# A nanobody on the helical face of a Bacillus repeat protein

The surface covered by this nanobody was a largely helical face of a tetratricopeptide repeat protein from Bacillus, where tyrosines and other hydrophobic side chains lay among glutamates and lysines. All structures and binding effects described here were computed, and none was measured.

Target, possibly one domain of the protein: GRPAKDRGGRKAETTAAAKWSEEGDYEKVKDALLEAGSKPDASSDTLKLLAYSEIRLGEYENAEKRFEAVVEKDPSDHTSLYYLAWLYAQKGELAKAEQSVERALAEKPDEEMYKALRDEIKKKTAR

Starting nanobody: DVQLVESGGGSVQAGGSLRLSCAASGRTSSIYETAWFRQAPGKEREFVVAIDFLLGFKSYADSVKGRFTISVDNAKDTVYLQMNSLKPEDTAVYYCAARRFPGSNDREYDYWGLGTQVTVSS

In silico complex, binder last:
Amino acid sequence: GRPAKDRGGRKAETTAAAKWSEEGDYEKVKDALLEAGSKPDASSDTLKLLAYSEIRLGEYENAEKRFEAVVEKDPSDHTSLYYLAWLYAQKGELAKAEQSVERALAEKPDEEMYKALRDEIKKKTAR
Amino acid sequence: DVQLVESGGGSVQAGGSLRLSCAASGRTSSIYETAWFRQAPGKEREFVVAIDFLLGFKSYADSVKGRFTISVDNAKDTVYLQMNSLKPEDTAVYYCAARRFPGSNDREYDYWGLGTQVTVSS
């Protein structure tokens, strides 16, 4: 891991924020992670937890940017691709949604939630 | 931590209905997905249905689509599985399972209940 503030898979900031997430205080999660998540070297765990709080707070455009940053750093991060596909579909960007969910399925072909989302996007596209 | 308790199982004739409950207790705020699995004697455990609380999105196995409905209470502490038009093939122990966020990269379920028996007779 890295120093306490930014420790790779076990982060001091994400540990504190995870506690607030378990308590349901998503404003505190966002406040704790916003500075770290805005840096170019933000960890994927920081970005994902920040995005989670932003979704819970209804801040979908912000959450989208976080997941896009995760996928830019790690194109195989299938959970971020799944959430991106959903966010793109909510905006009506169905081509991007389809591309993202197909990439998630390439990593986890048997994941039932990814298959269901792909099927939903295909229905919207075929209309 | 988190404890999941299933209830509502029982015996019913084919064509009948049952409603299963999965009650979650403990530190449940980070749970974002609950799923039902089932295991019949001599078979591998199989997916039935899941709901993603973050997105409000649901996924059903093909074998139960149109017959089973998943729902959740307002507090997100209890998930229900309404099972209609039951068939003998639905006979199994039904388990609820939950994922927390942030979770593992492999999408494994973090918590499992002990199961409730559903028996559907011809």

Numbering runs sequentially along each chain and follows no antibody scheme. In the starting model, the binder's CDR2 laid L54, L55 and F57 across a stretch of the target that included Y52, Y83, W86 and M113. The binder's CDR1 reached target E22 and Y26, while its CDR3 formed salt bridges to target E22 and E111. Each candidate was made from, and compared with, the working design, meaning the best one up to that point.

## E33D/R107N

This pair of mutations was predicted to be neutral and was not kept. In CDR1, the shorter aspartate at 33 still left a negative charge near target E111. In CDR3, R107 had only grazed that glutamate, whereas asparagine hydrogen-bonded to it and rested against target H78, without a net gain.

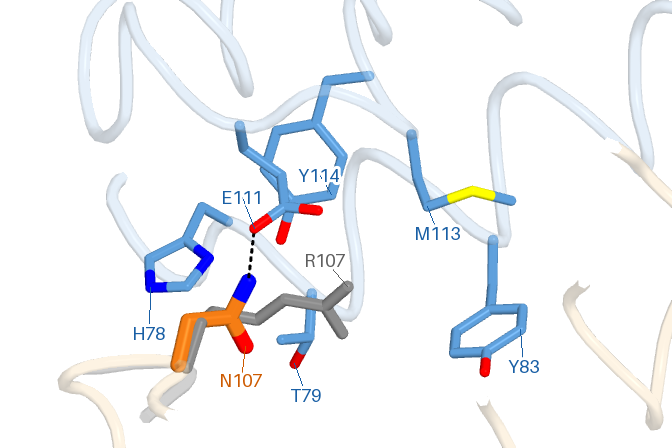
R107N near target H78 and E111, with the old side chain in gray, the new one in orange and target residues in blue. Throughout, dashed lines are the polar contacts of just the one model drawn; the description keeps to bonds found in a majority of the models.

## F101Y

Adding a hydroxyl to this CDR3 ring was predicted to be neutral, so phenylalanine stayed. F101 had lain against target K48, L49 and Y52, but tyrosine only brushed target Y83. The binder shifted, and its N105 gained a hydrogen bond to the backbone of target T79, so new contacts may have offset the lost ones.

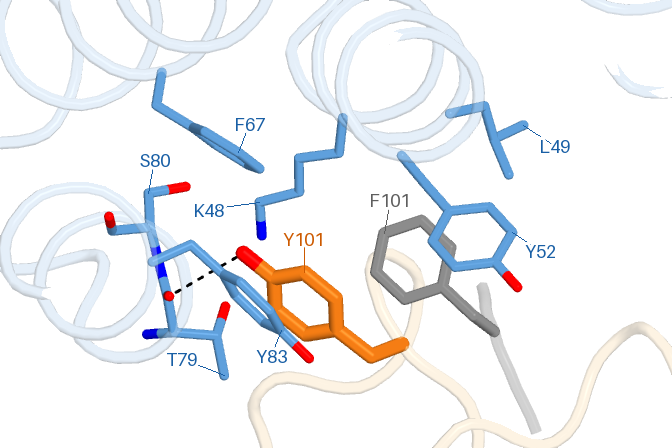
F101Y with target K48, L49, Y52 and Y83.

## L54A

L54A was predicted to be beneficial and entered the working design. The CDR2 leucine had touched target Y52, I55, R56 and Y83, and alanine retained only Y52. Elsewhere, binder Y32 settled against target Y52, and binder R107 against target E111. The leucine may have been crowding the interface, so that trimming it let other loops approach.

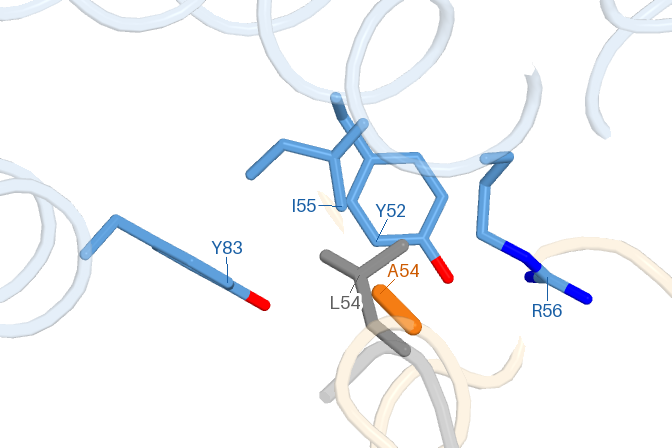
L54A with target Y52, I55, R56 and Y83.

## S30T/L55V

The predicted effect of S30T/L55V was neutral, and neither mutation was retained. In CDR1, threonine gave up the serine's contact with target E22. In CDR2, valine kept the leucine's contacts with target Y83 and W86 but lost I55 and Y82. The binder moved, bringing its D52 and A54 against target Y83, which perhaps compensated for the smaller side chain.

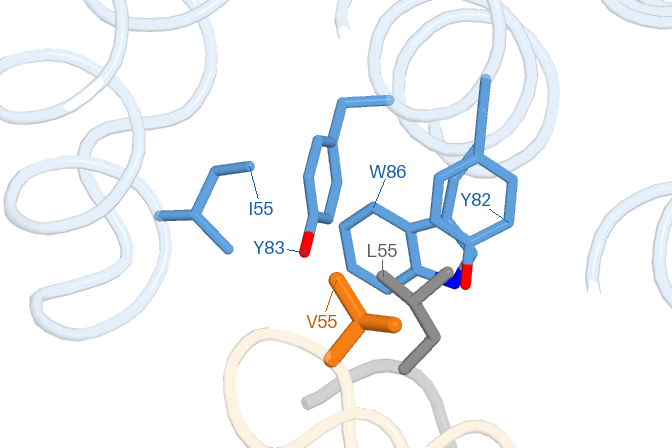
L55V with target I55, Y82, Y83 and W86.

## D52W/D106Q

This candidate was predicted to be strongly deleterious and was discarded. Binder D52, in CDR2, had hydrogen-bonded to target Y82 and Y83. Tryptophan lay instead against target Y52 and R56, with the nanobody in a different orientation. In CDR3, glutamine lost only the faint contact of D106 with target K108. Replacing a small acceptor for tyrosine hydroxyls with a bulky ring seemed the likelier cause, although it was not tested alone.

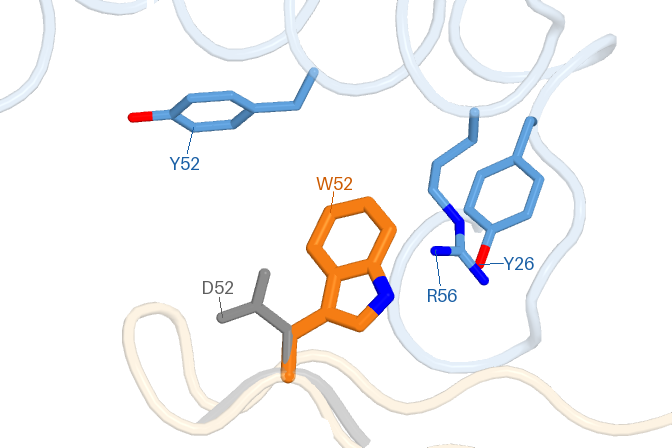
D52W with target Y26, Y52 and R56, the old binder laid onto the new pose.

## N105K

A lysine at this CDR3 position was predicted to be neutral and was not adopted. It preserved the asparagine's backbone hydrogen bond to target H78 and, as the binder shifted, added a salt bridge to target D74 and hydrogen bonds to S76 and K108. Such polar bonds compete with water, which may explain why they brought no advantage.

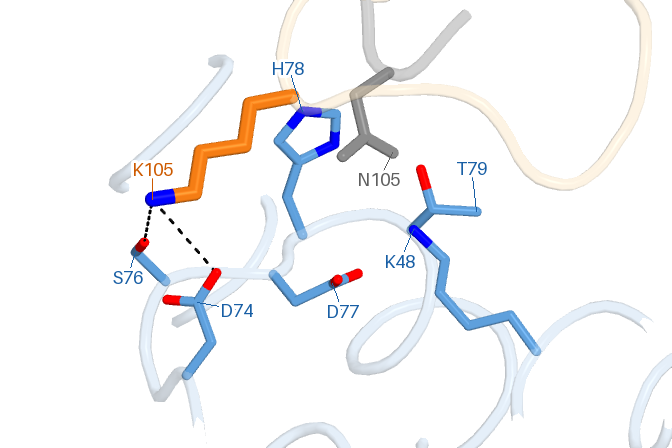
N105K with target D74, S76, D77 and H78.

## L55W/R99Y

Together these mutations were predicted to be strongly deleterious, and the working design stood. Tryptophan at 55 still met target I55, Y83 and W86, but lost Y82. In CDR3, tyrosine exchanged the salt bridge between R99 and target E111 for a glancing contact, and binder R107 also left that glutamate. The bulkier ring, the lost charge pairing or both could have been responsible.

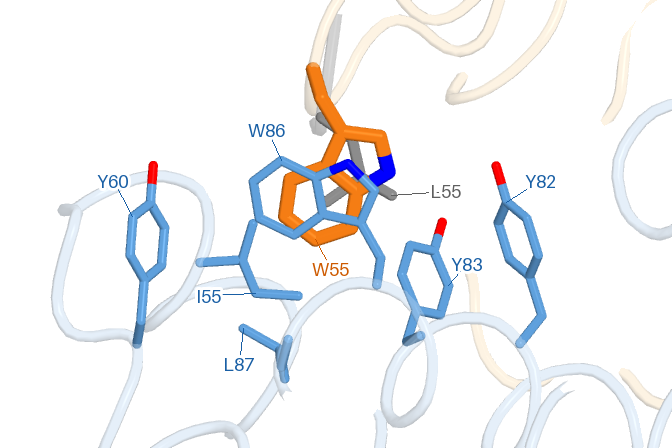
L55W with target I55, Y82, Y83 and W86.

## L55F/S59Y

L55F/S59Y was predicted to be highly deleterious and was set aside. Phenylalanine reached target L87 but, like tryptophan, lost Y82. Further along CDR2, S59 had hydrogen-bonded to the backbone of target E112 and touched M113, whereas tyrosine simply leaned on E112 and A116. The binder was displaced, suggesting that one or both rings needed more room than this surface offered.

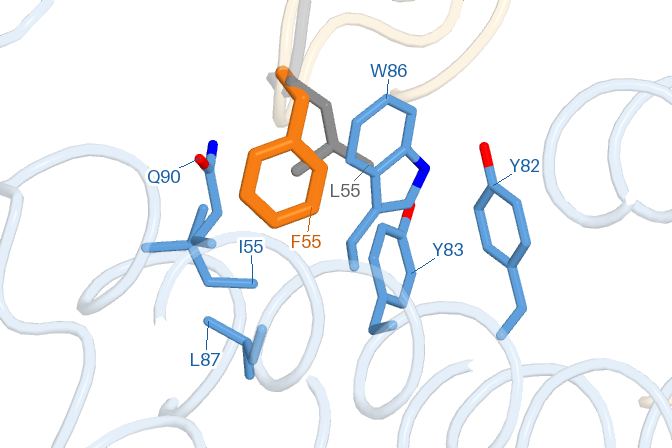
L55F with target I55, Y82, Y83, W86 and L87.

## T34M

The prediction for T34M was neutral, and threonine remained in the working design. Neither side chain at this CDR1 position made lasting contact with the target, consistent with the lack of effect.

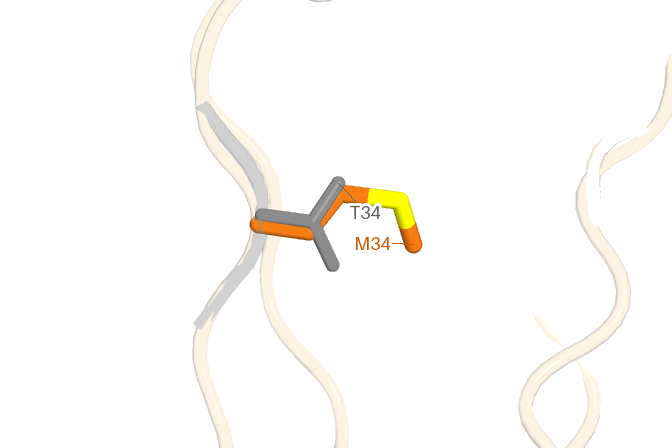
T34M, with no target residue near enough to be drawn.

## T28V/D106E

These mutations were also predicted to be neutral and were dropped. CDR1 position 28 stayed clear of the target as either threonine or valine. Glutamate at CDR3 position 106 lost the marginal contact with target K108, as glutamine had, which strengthened the suspicion that D52W was the costly half of that earlier pair.

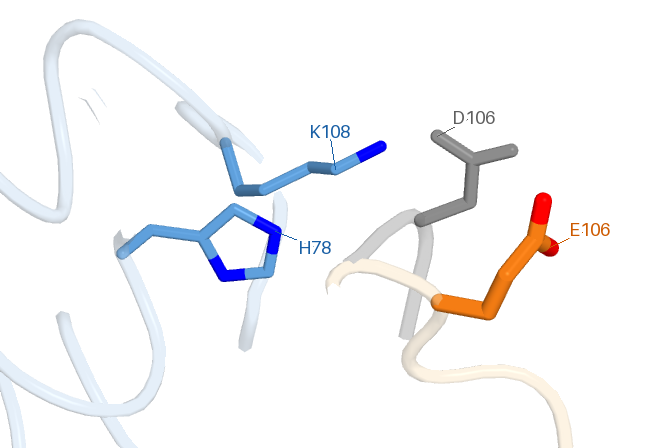
D106E with target H78 and K108.

## P102R

Exchanging this CDR3 proline for arginine was predicted to be neutral, so proline stayed. Neither residue engaged the target consistently, and the new charge found no partner there. Small changes elsewhere, including a hydrogen bond from binder S30 to the backbone of target E22, brought no overall gain.

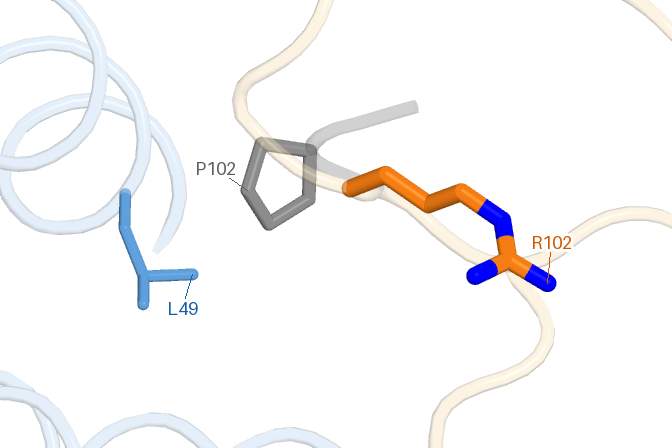
P102R near target L49.

## F53L/D110G

This combination was predicted to be beneficial, and both mutations joined L54A in the working design. Neither CDR2 position 53 nor CDR3 position 110 held a steady contact with the target before or after, so the contacts did not explain the gain. An effect on loop shape was possible, but could not be assigned to either mutation.

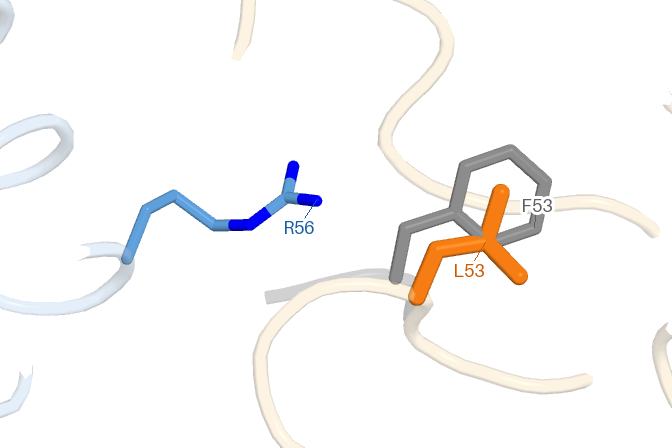
F53L near target R56.

## T34M/F57L

T34M/F57L was predicted to be beneficial, and both were carried forward. In CDR2, leucine kept the phenylalanine's hydrophobic contacts with target M113, A116 and L117, while giving up E120. The binder settled into a shifted position in which its M34 and T28 met target W20, at the cost of polar bonds that included the salt bridge from binder R27 to target E22.

T34M alone had been neutral in an earlier working design. The smaller residue at 57, or the intervening F53L/D110G, may therefore have helped methionine reach the tryptophan, a good partner for its flexible, nonpolar side chain.

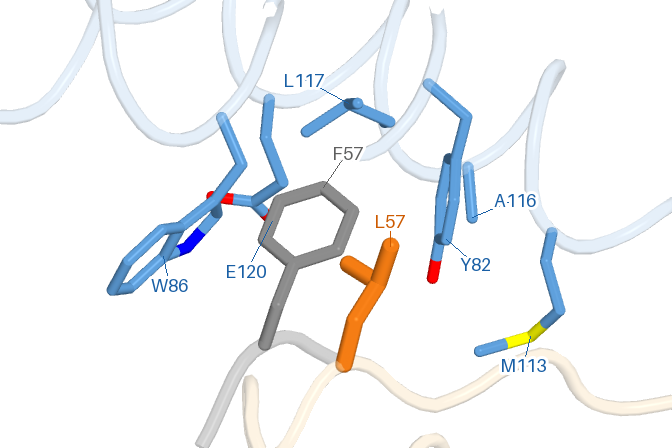
F57L with target M113, A116, L117 and E120.

## G26R/L55Y

This candidate was predicted to be strongly deleterious and was not pursued. In CDR1, G26 had skimmed the target loop from A16 to K19, whereas arginine made no lasting contact. Tyrosine at 55 lost target Y82 and W86 and lay against T79 and Y83, with the binder docked differently. Every aromatic tried at 55 had thus accompanied a large predicted loss, though always alongside another mutation.

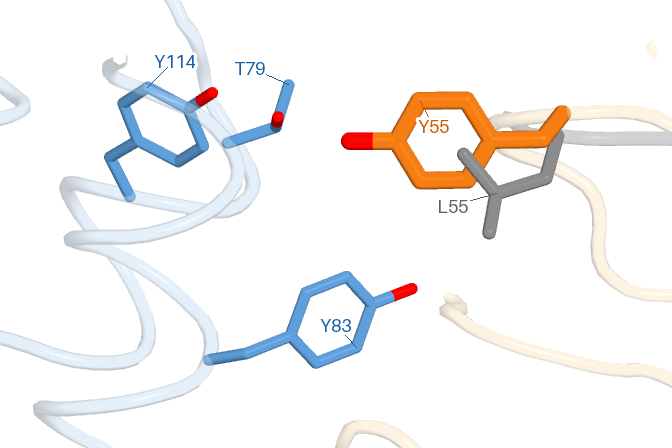
L55Y with target T79, Y83 and Y114, the old binder laid onto the new pose.

## R27I/D52Y

A strongly deleterious effect was predicted for R27I/D52Y, and the working design was unchanged. In CDR1, isoleucine traded the arginine's contact with target A16 for one with E23. Tyrosine at 52 touched target Y82, Y83 and M113, but hydrogen-bonded only to Y83. As the binder shifted, its T28 lost hold of target W20. Bulk at 52 may again have disturbed the fit, though R27I could have contributed.

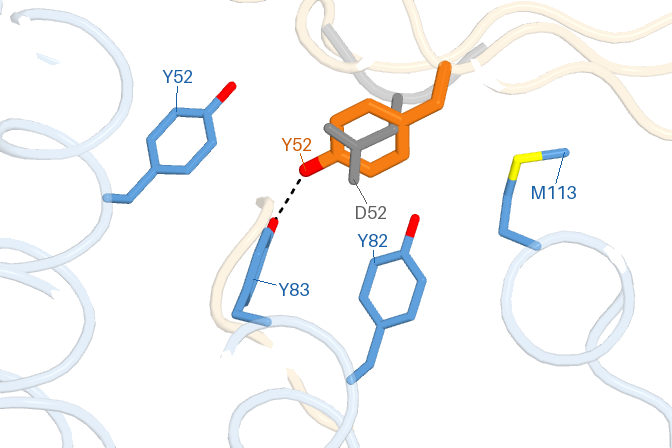
D52Y with target Y52, Y82, Y83 and M113.

## S29F/R107E

The pair was predicted to be neutral and was left out. In CDR1, phenylalanine preserved the serine's backbone hydrogen bonds to target A18 and Y26 and added contacts with target T15, V29 and L49. In CDR3, glutamate lost all of the arginine's contacts, including a salt bridge to target E111, as expected of like charges. A gain and a loss may have cancelled, but neither was isolated.

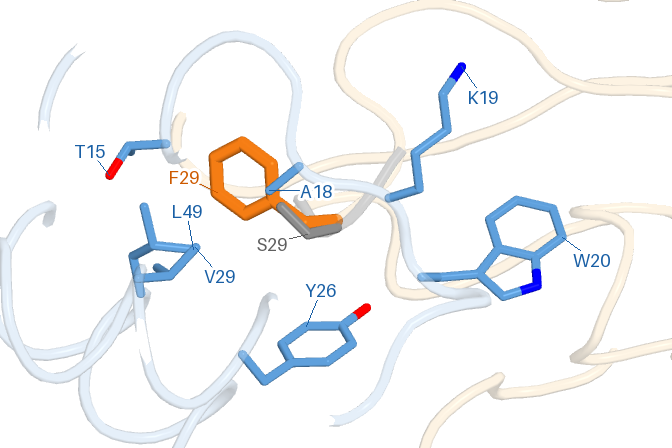
S29F with target T15, A18, K19, Y26, V29 and L49.

## The final design

The best design carried T34M/F53L/L54A/F57L/D110G. It was predicted to be a large improvement on the start, and its interface was modelled with confidence.

Final nanobody: DVQLVESGGGSVQAGGSLRLSCAASGRTSSIYEMAWFRQAPGKEREFVVAIDLALGLKSYADSVKGRFTISVDNAKDTVYLQMNSLKPEDTAVYYCAARRFPGSNDREYGYWGLGTQVTVSS

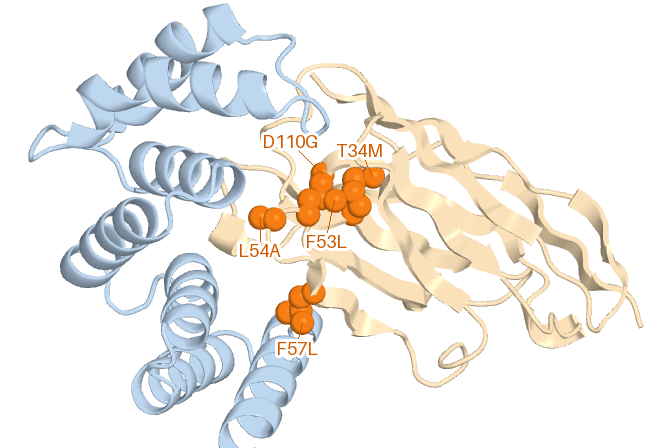
The final complex, with the target in pale blue, the binder in pale orange and the side chains that differ from the start as orange spheres.

## What this target wants from a binder

The predictions favored compact side chains in CDR2: alanine at 54 against target Y52 and R56, leucine at 55 against target Y82, Y83 and W86, and leucine at 57 against target M113, A116 and L117. Aspartate at 52 suited the hydroxyls of target Y82 and Y83.

Target W20 offered another anchor. In the final model it was surrounded by binder T28, I31, M34 and L53 and by framework residues including A24 and V79, making nonpolar side chains a sensible choice there. In CDR3, the favored design kept R99 and R107 paired with target E111 and F101 against target K48, L49 and Y52, although candidates replacing R107 or F101 were tolerated.

The predictions argued against aromatic bulk at binder positions 52 and 55, and more tentatively against tyrosine at 59 or 99, with the caveat that each was tested in a pair. They also gave little reason to add contacts for their own sake, since a new salt bridge at 105 was neutral while trimming position 54 was beneficial.